# Substitutions in a nanobody against a Bacillales group-specific protein

The target was a group-specific protein from Bacillales, possibly a single domain of it.

Target sequence: MLTINLDEKQIEKMFLDELKKRLEQLERRHTFWDMKELCRQTCMSENNIKEKFFYDPRFPKYKIGGKWYFPAKECEEFLLTWIKEQPRN

Starting nanobody, numbered sequentially along the chain: DVQLVESGGGVVQPGGSLRLSCVASGYSISVFNIGWYRQAPGKEREKVAHIAWFGFPDYADSAKGRFTISRDESKNTVYLQMNSLRPEDTAAYYCRALFRYSGDDYWGQGTLVTVSS

Predicted complex (target, then binder):
Amino acid sequence: MLTINLDEKQIEKMFLDELKKRLEQLERRHTFWDMKELCRQTCMSENNIKEKFFYDPRFPKYKIGGKWYFPAKECEEFLLTWIKEQPRN
Amino acid sequence: DVQLVESGGGVVQPGGSLRLSCVASGYSISVFNIGWYRQAPGKEREKVAHIAWFGFPDYADSAKGRFTISRDESKNTVYLQMNSLRPEDTAAYYCRALFRYSGDDYWGQGTLVTVSS
């Protein structure tokens, strides 16, 4: 007879760990970008971003605990406006 | 179901020009970061140029000043205008589309560019 024994606390930990992982993924994708995600979204290096639009007063950025965070929706709106102002070609 | 079809490759003399086209189907190009990669014989595939979903272009050092990436949303097409071609530009050129909301990655079949005298 094969018996599988997992106590309730082990099962609870496994579920909570997976839930935390999924919530972190959703938060990252839907609320704020960090610098790494900003680079991924724009296909630009951090230096290129700083050269081009990081210091534009309209660019939404917040410094929290020594790190920069960027609200995703407002950044998308900024980028769509900003690109129309750039030279074509 | 995303498909990318490249065209415009061929054989040209040094100093010549070619325009590559990448026609996308399945989704609007406005949801992709789209670019061109190339692979010469015996070398690794390398980025040539990219255009972000919001329209910002970026170029590899080897392409700056000679190549221009552009797009036409009404034709769902991305172009690479290649000028002042050199023998070292000889490669298979691939269109790549990256879905901006995920890591999903799509490649075309490639188009061959040969620059020889």
């Amino acid at each position: 007879m094969l018996t599988i024994n997992l106590d309730e606390k082990q099962i609870e930990k496994m579920f909570l760990d997976e839930l935390k992982k999924r919530l972190e993924q959703l938060e990252r994708r839907h609320t704020f970008w960090d610098m790494k995600e900003l680079c991924r979204q724009t296909c630009m290096s951090e230096n290129n971003i700083k050269e081009k639009f990081f210091y534009d007063p309209r660019f939404p950025k917040y410094k929290i605990g020594g790190k920069w965070y960027f609200p995703a929706k407002e950044c998308e709106e900024f980028l769509l406006t900003w690109i129309k102002e750039q030279p074509r070609n | 179901d995303v498909q990318l079809v490249e065209s415009g490759g061929g054989v040209v003399q040094p100093g010549g020009s070619l325009r590559l086209s990448c026609v996308a189907s399945g989704y609007s190009i406005s949801v992709f970061n789209i670019g061109w990669y190339r692979q010469a014989p015996g070398k690794e595939r390398e980025k040539v140029a990219h255009i972000a979903w919001f329209g910002f272009p970026d170029y590899a050092d080897s392409a700056k000043g000679r190549f221009t990436i552009s797009r036409d949303e009404s034709k769902n097409t991305v172009y690479l205008q290649m000028n002042s071609l050199r023998p070292e530009d000889t490669a298979a050129y691939y269109c790549r589309a990256l879905f901006r909301y995920s890591g999903d990655d799509y490649w075309g079949q490639g188009t061959l560019v040969t620059v020889s005298s």

Nothing was measured: all structures and effects on binding were computed predictions.

## Step 1: Arg100Asn

Arg100Asn was predicted to bind more loosely than the reference, the best design so far and here the starting nanobody. In the binder's CDR3 loop, Arg100 had formed a salt bridge with target Glu76 and hydrogen-bonded to target Gln41 through side chain and backbone. The variant could not be placed reliably, perhaps because short, neutral asparagine could not replace the salt bridge.

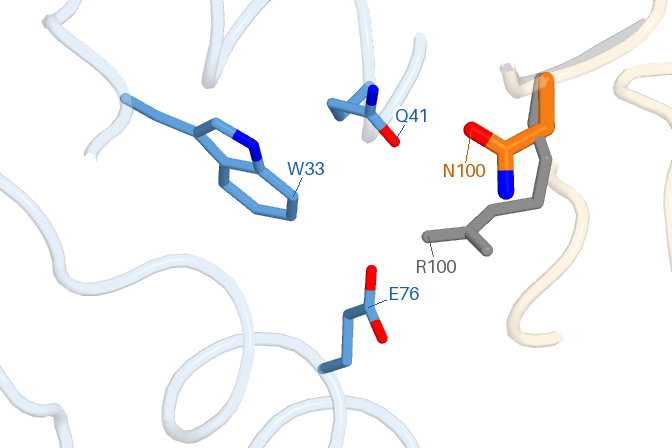
Arg100Asn on the earlier pose, with the old side chain gray, the new one orange, and target Trp33, Gln41 and Glu76 blue. Here and below, any dashes link polar atoms that lie close in one sampled model; a bond that most other predictions lack is treated as absent in the text.

## Step 2: Ile34Met

With Ile34Met, predicted binding held level. Neither side chain at this CDR1 position touched the target steadily. The backbone of binder Ser102 gained a hydrogen bond to target Arg40, but the substitution was not kept.

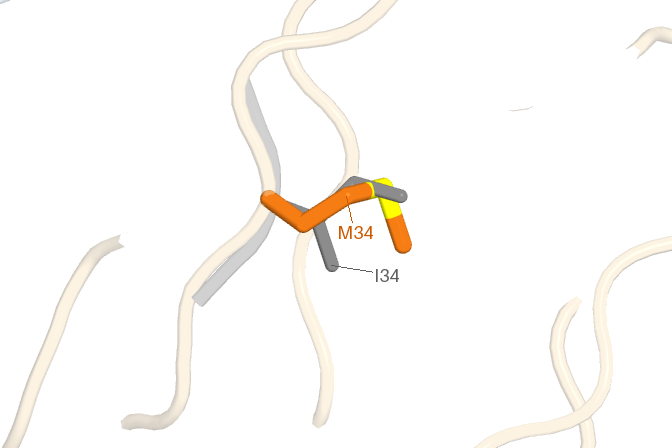
Ile34Met, with the old binder laid onto the new pose and no target residue close enough to draw.

## Step 3: Trp53Met/Gly55Phe

Set against Trp53Met/Gly55Phe, the reference had the predicted advantage. In CDR2, Trp53 had packed against target Glu76 and Leu80 and hydrogen-bonded to the Gln41 backbone, while Gly55 grazed target Ile83. The variant's pose was uncertain. Methionine lacks the indole's flat surface and hydrogen-bond donor, but the added phenyl ring may also have interfered.

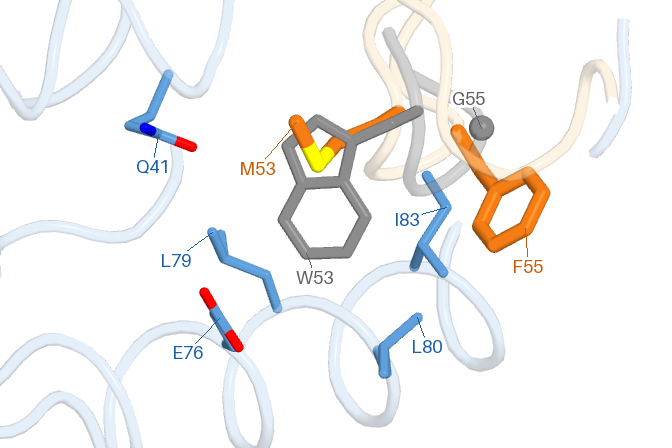
Trp53Met/Gly55Phe on the earlier pose, near target Gln41, Glu76, Leu80 and Ile83.

## Step 4: Asn33Tyr/Gly55Leu

With Asn33Tyr/Gly55Leu, the modelled complex seemed more loosely bound. Asn33, in CDR1, had rested against target Cys43. No dependable pose emerged, and either enlarged side chain might have disturbed the fit.

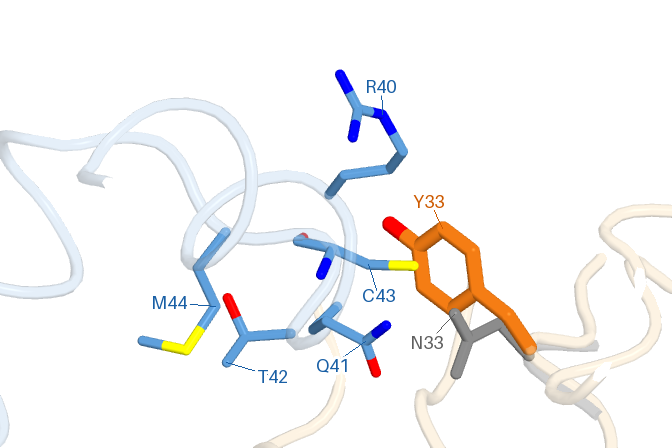
Asn33Tyr on the earlier pose, near target Arg40, Gln41, Thr42 and Cys43.

## Step 5: Trp53Tyr/Phe54Gly/Arg100Pro

Trp53Tyr/Phe54Gly/Arg100Pro loosened the binder's predicted grip and left its placement unresolved. Phe54 had lain against target Thr42, Leu79, Trp82 and Ile83, a largely nonpolar patch that glycine has no side chain to cover. Proline also removed the charge and backbone NH at position 100, and the indole at 53 was gone, so no single cause could be assigned.

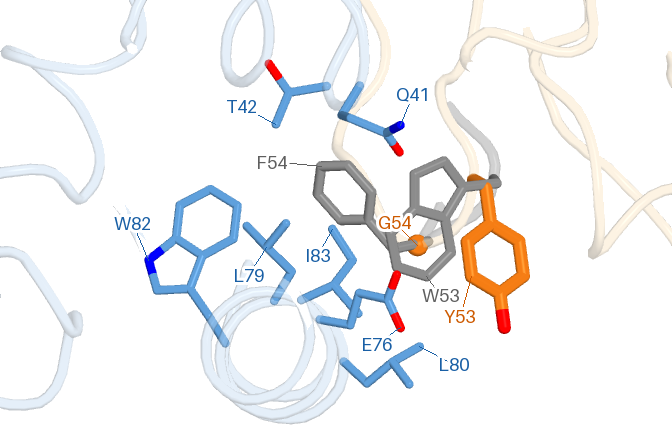
Trp53Tyr/Phe54Gly on the earlier pose, near target Gln41, Leu79, Trp82 and Ile83.

## Step 6: Arg100Ala

Arg100Ala likely bound more loosely than the reference, and its computed pose was unreliable. Alanine retains an ordinary backbone but offers no polar side chain to target Gln41 or Glu76. Together with the asparagine result, this suggested that arginine's reach and charge mattered.

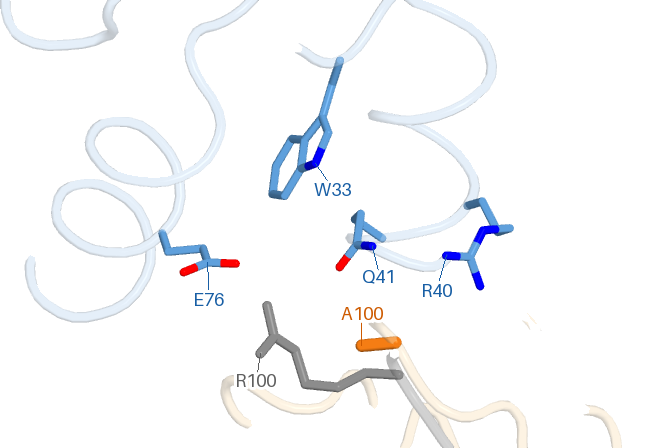
Arg100Ala near target Trp33, Arg40, Gln41 and Glu76.

## Step 7: Phe56Val/Asp58Tyr

The consequence of Phe56Val/Asp58Tyr was weaker predicted binding. Phe56, in CDR2, had packed against target Met44, Lys52, Trp82 and Ile83, whereas Asp58 only brushed target Cys43 and Asn48. No clear pose was found. Valine may have been too small for the patch, although the tyrosine could also have contributed.

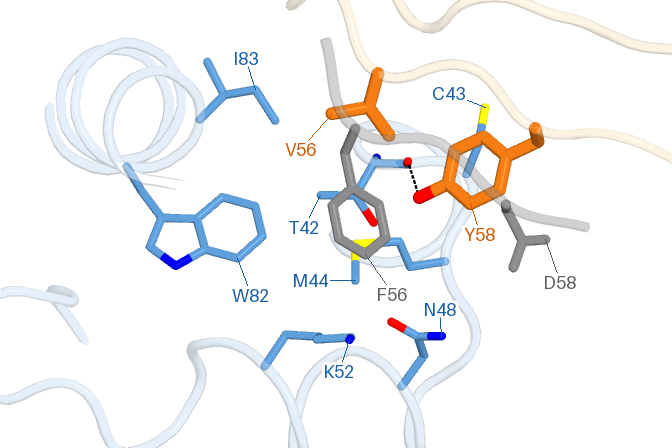
Phe56Val/Asp58Tyr near target Cys43, Met44, Asn48, Lys52 and Trp82.

## Step 8: Phe56Trp/Ser102Gly/Gly103Asp

Between Phe56Trp/Ser102Gly/Gly103Asp and the reference, the predicted advantage went to the variant. Trp56 kept the partners of Phe56 and also reached target Gln86. In CDR3, where neither replaced residue had made steady contact, the Gly102 backbone hydrogen-bonded to target Arg40 and Asp103 grazed target Gln25. Binder Asn33 gained a hydrogen bond to the target's Gln41 backbone, and Arg100 now packed against that residue.

The broader ring plausibly helped, but its share could not be separated from the CDR3 changes. All three substitutions entered the new reference.

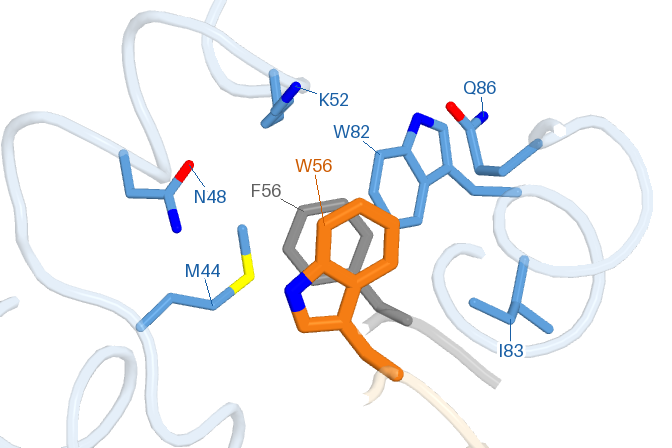
Phe56Trp near target Met44, Lys52, Trp82, Ile83 and Gln86.

## Step 9: Trp53Tyr/Trp56Gly/Tyr101Gly

With Trp53Tyr/Trp56Gly/Tyr101Gly, the modelled complex seemed far more loosely bound and had no trustworthy pose. The substitutions shrank the ring beside target Leu80, removed the one on target Met44 and Trp82, and eliminated the CDR3 tyrosine that had packed against target Arg29. Losing so much aromatic surface probably accounted for the decline.

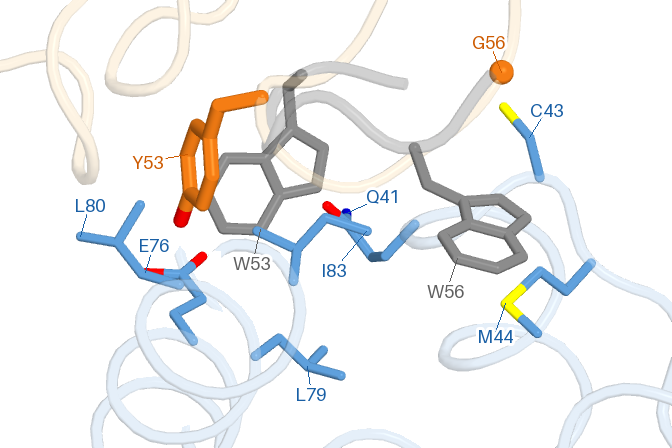
Trp53Tyr/Trp56Gly near target Gln41, Met44, Leu80 and Ile83.

## Step 10: Tyr101Met

Tyr101Met loosened the predicted grip. Where tyrosine had packed against target Arg29, methionine only skimmed Gln25, Leu26, Arg29 and Arg40. A flat ring may have suited the arginine better than a flexible chain did.

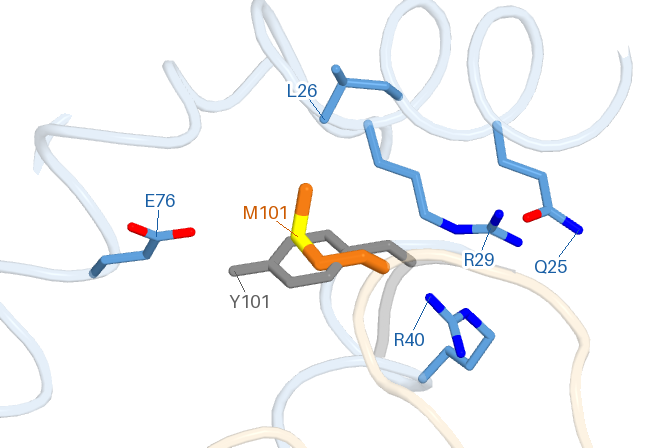
Tyr101Met near target Gln25, Leu26, Arg29 and Arg40.

## Step 11: Ala52Leu/Trp53Phe/Tyr101Asn

Ala52Leu/Trp53Phe/Tyr101Asn was expected to bind far more loosely than the reference, and could not be positioned with confidence. Ala52, in CDR2, had lightly touched target Thr42, where leucine may have been too bulky. Phenylalanine lacked the indole NH for bonding to the target's Gln41 backbone, and asparagine offered no ring to target Arg29. Any of these could have contributed.

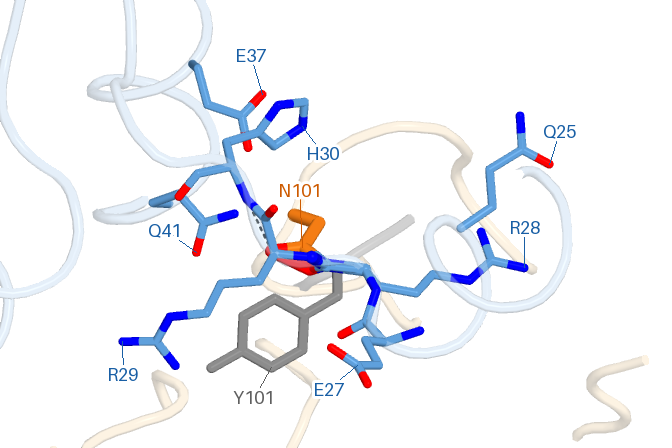
Tyr101Asn near target Gln25, Arg28, Arg29 and His30.

## Step 12: Val31Arg

Val31Arg improved predicted binding and was carried into the reference. Neither valine nor arginine at this CDR1 position contacted the target steadily, and binder His50 lost its packing against target Cys43. The contacts did not explain the gain.

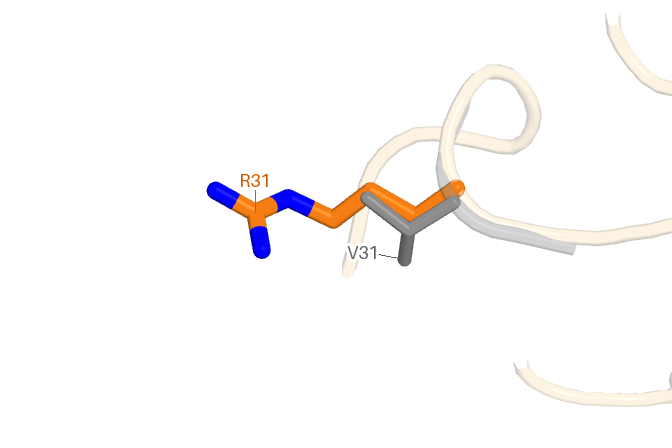
Val31Arg, with no target residue close enough to draw.

## Step 13: Phe54Trp/Phe99Leu/Arg100Tyr

Compared with Phe54Trp/Phe99Leu/Arg100Tyr, the reference held the predicted advantage. Trp54 kept the old packing, added target Met44 and hydrogen-bonded to the target's Thr42 backbone. Leu99, however, lost the backbone hydrogen bond from Phe99 to target Arg40. Tyr100 packed against target Gln41 and Glu76 and hydrogen-bonded to the latter, but lacked arginine's salt bridge and its bonds to Arg40 and Gln41.

Binder Asn33 also lost its bonds to the backbone of those two residues, and Ala52 shifted from target Thr42 to Cys43. The damaged polar network apparently outweighed any benefit from the larger ring.

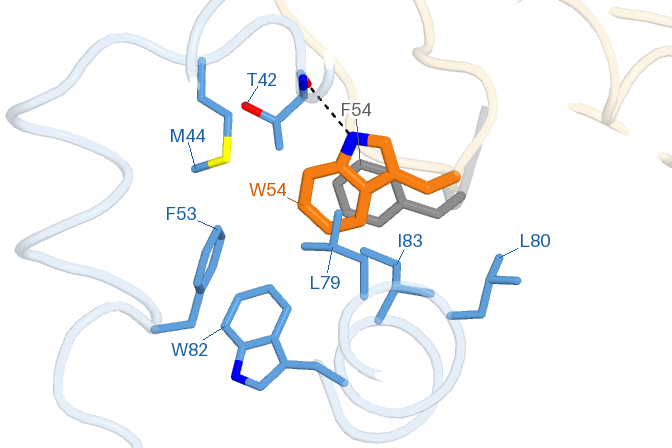
Phe54Trp near target Thr42, Met44, Leu79, Trp82 and Ile83.

## Step 14: Gly55Ser

With Gly55Ser, the modelled complex seemed about as tightly bound as before. Serine, like glycine, only grazed target Ile83. A salt bridge appeared between binder Asp103 and target Arg28 without evident benefit, and the reference stood.

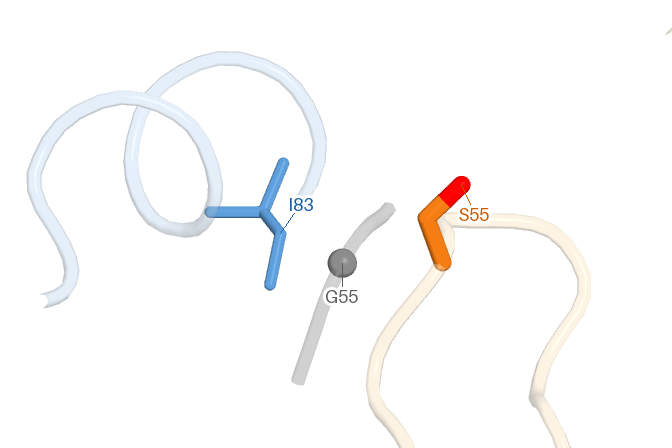
Gly55Ser beside target Ile83.

## Step 15: Ile34Met/Gly55Lys

Ile34Met/Gly55Lys tightened the predicted grip, and both substitutions were retained. Neither new residue touched the target steadily, and the light contact of position 55 with target Ile83 disappeared. Binder His50 and Ala52 gained packing against target Cys43, suggesting an indirect adjustment of CDR2. Ile34Met alone had been neutral, but in an earlier background, so lysine could not be given sole credit.

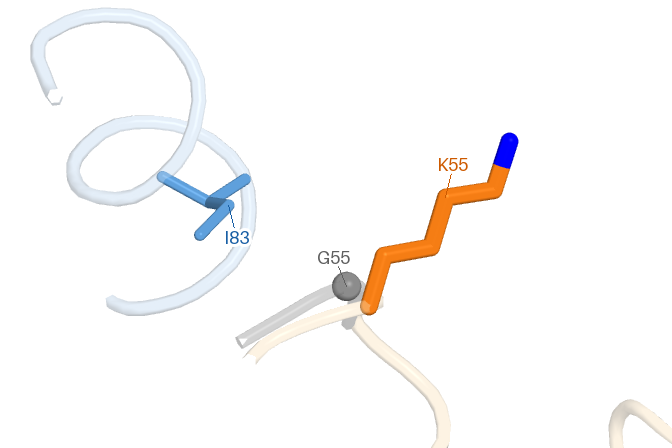
Gly55Lys near target Ile83.

## Step 16: Phe99Gln/Arg100Leu

Phe99Gln/Arg100Leu was predicted to bind far more loosely than the reference, with no reliable pose. Both original residues had hydrogen-bonded to target Arg40 through their backbones, and Arg100 had also engaged target Gln41 and Glu76. Leucine could supply no salt bridge, and glutamine may have further unsettled the loop.

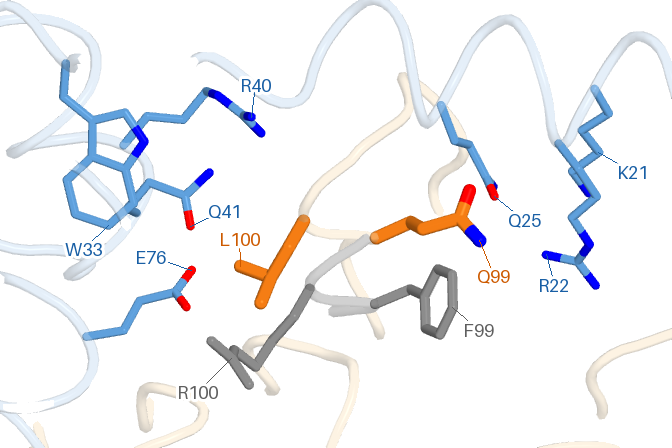
Phe99Gln/Arg100Leu near target Trp33, Arg40, Gln41 and Glu76.

## The resulting design

The best design came from step 15 and carried Val31Arg/Ile34Met/Gly55Lys/Phe56Trp/Ser102Gly/Gly103Asp. It was predicted to bind far better than the starting nanobody, with moderate confidence in the modelled interface.

Final sequence: DVQLVESGGGVVQPGGSLRLSCVASGYSISRFNMGWYRQAPGKEREKVAHIAWFKWPDYADSAKGRFTISRDESKNTVYLQMNSLRPEDTAAYYCRALFRYGDDDYWGQGTLVTVSS

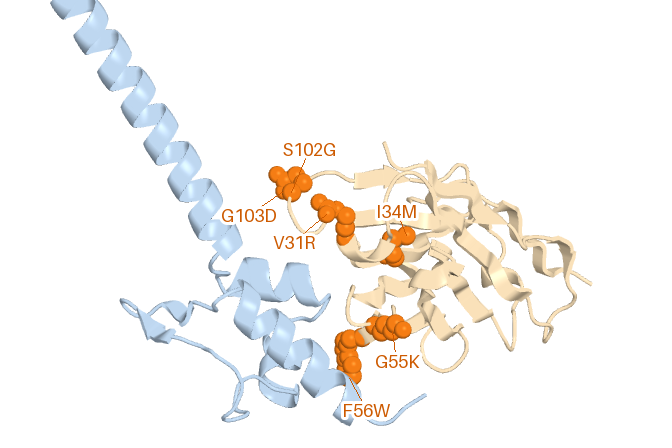
The final complex, with the target pale blue, the binder pale orange, and side chains differing from the start as orange spheres.

## What the target wanted from a binder

The predictions favored large aromatic side chains in CDR2: Trp53 against target Glu76, Leu79 and Leu80, Phe54 against Thr42, Leu79, Trp82 and Ile83, and Trp56 against Met44, Lys52, Trp82, Ile83 and Gln86. Beside them, binder His50 and the small Ala52 covered target Cys43.

They also favored a polar network around target Arg40 and Gln41, built from binder Asn33, Trp53, the Phe99 backbone and Arg100. The long, positive side chain at 100, paired with target Glu76, was the best-supported requirement, since every variant lacking it fared worse. Tyrosine was preferred to methionine at 101, although it was not among the main final contacts.

The changes to avoid were replacing Arg100, shrinking the CDR2 rings and, less certainly, adding bulk at 33 or 52; the evidence for the last two kinds came only from combined substitutions. Binder positions 31, 34 and 55 left room for change, with predicted gains that arose without steady contact of their own.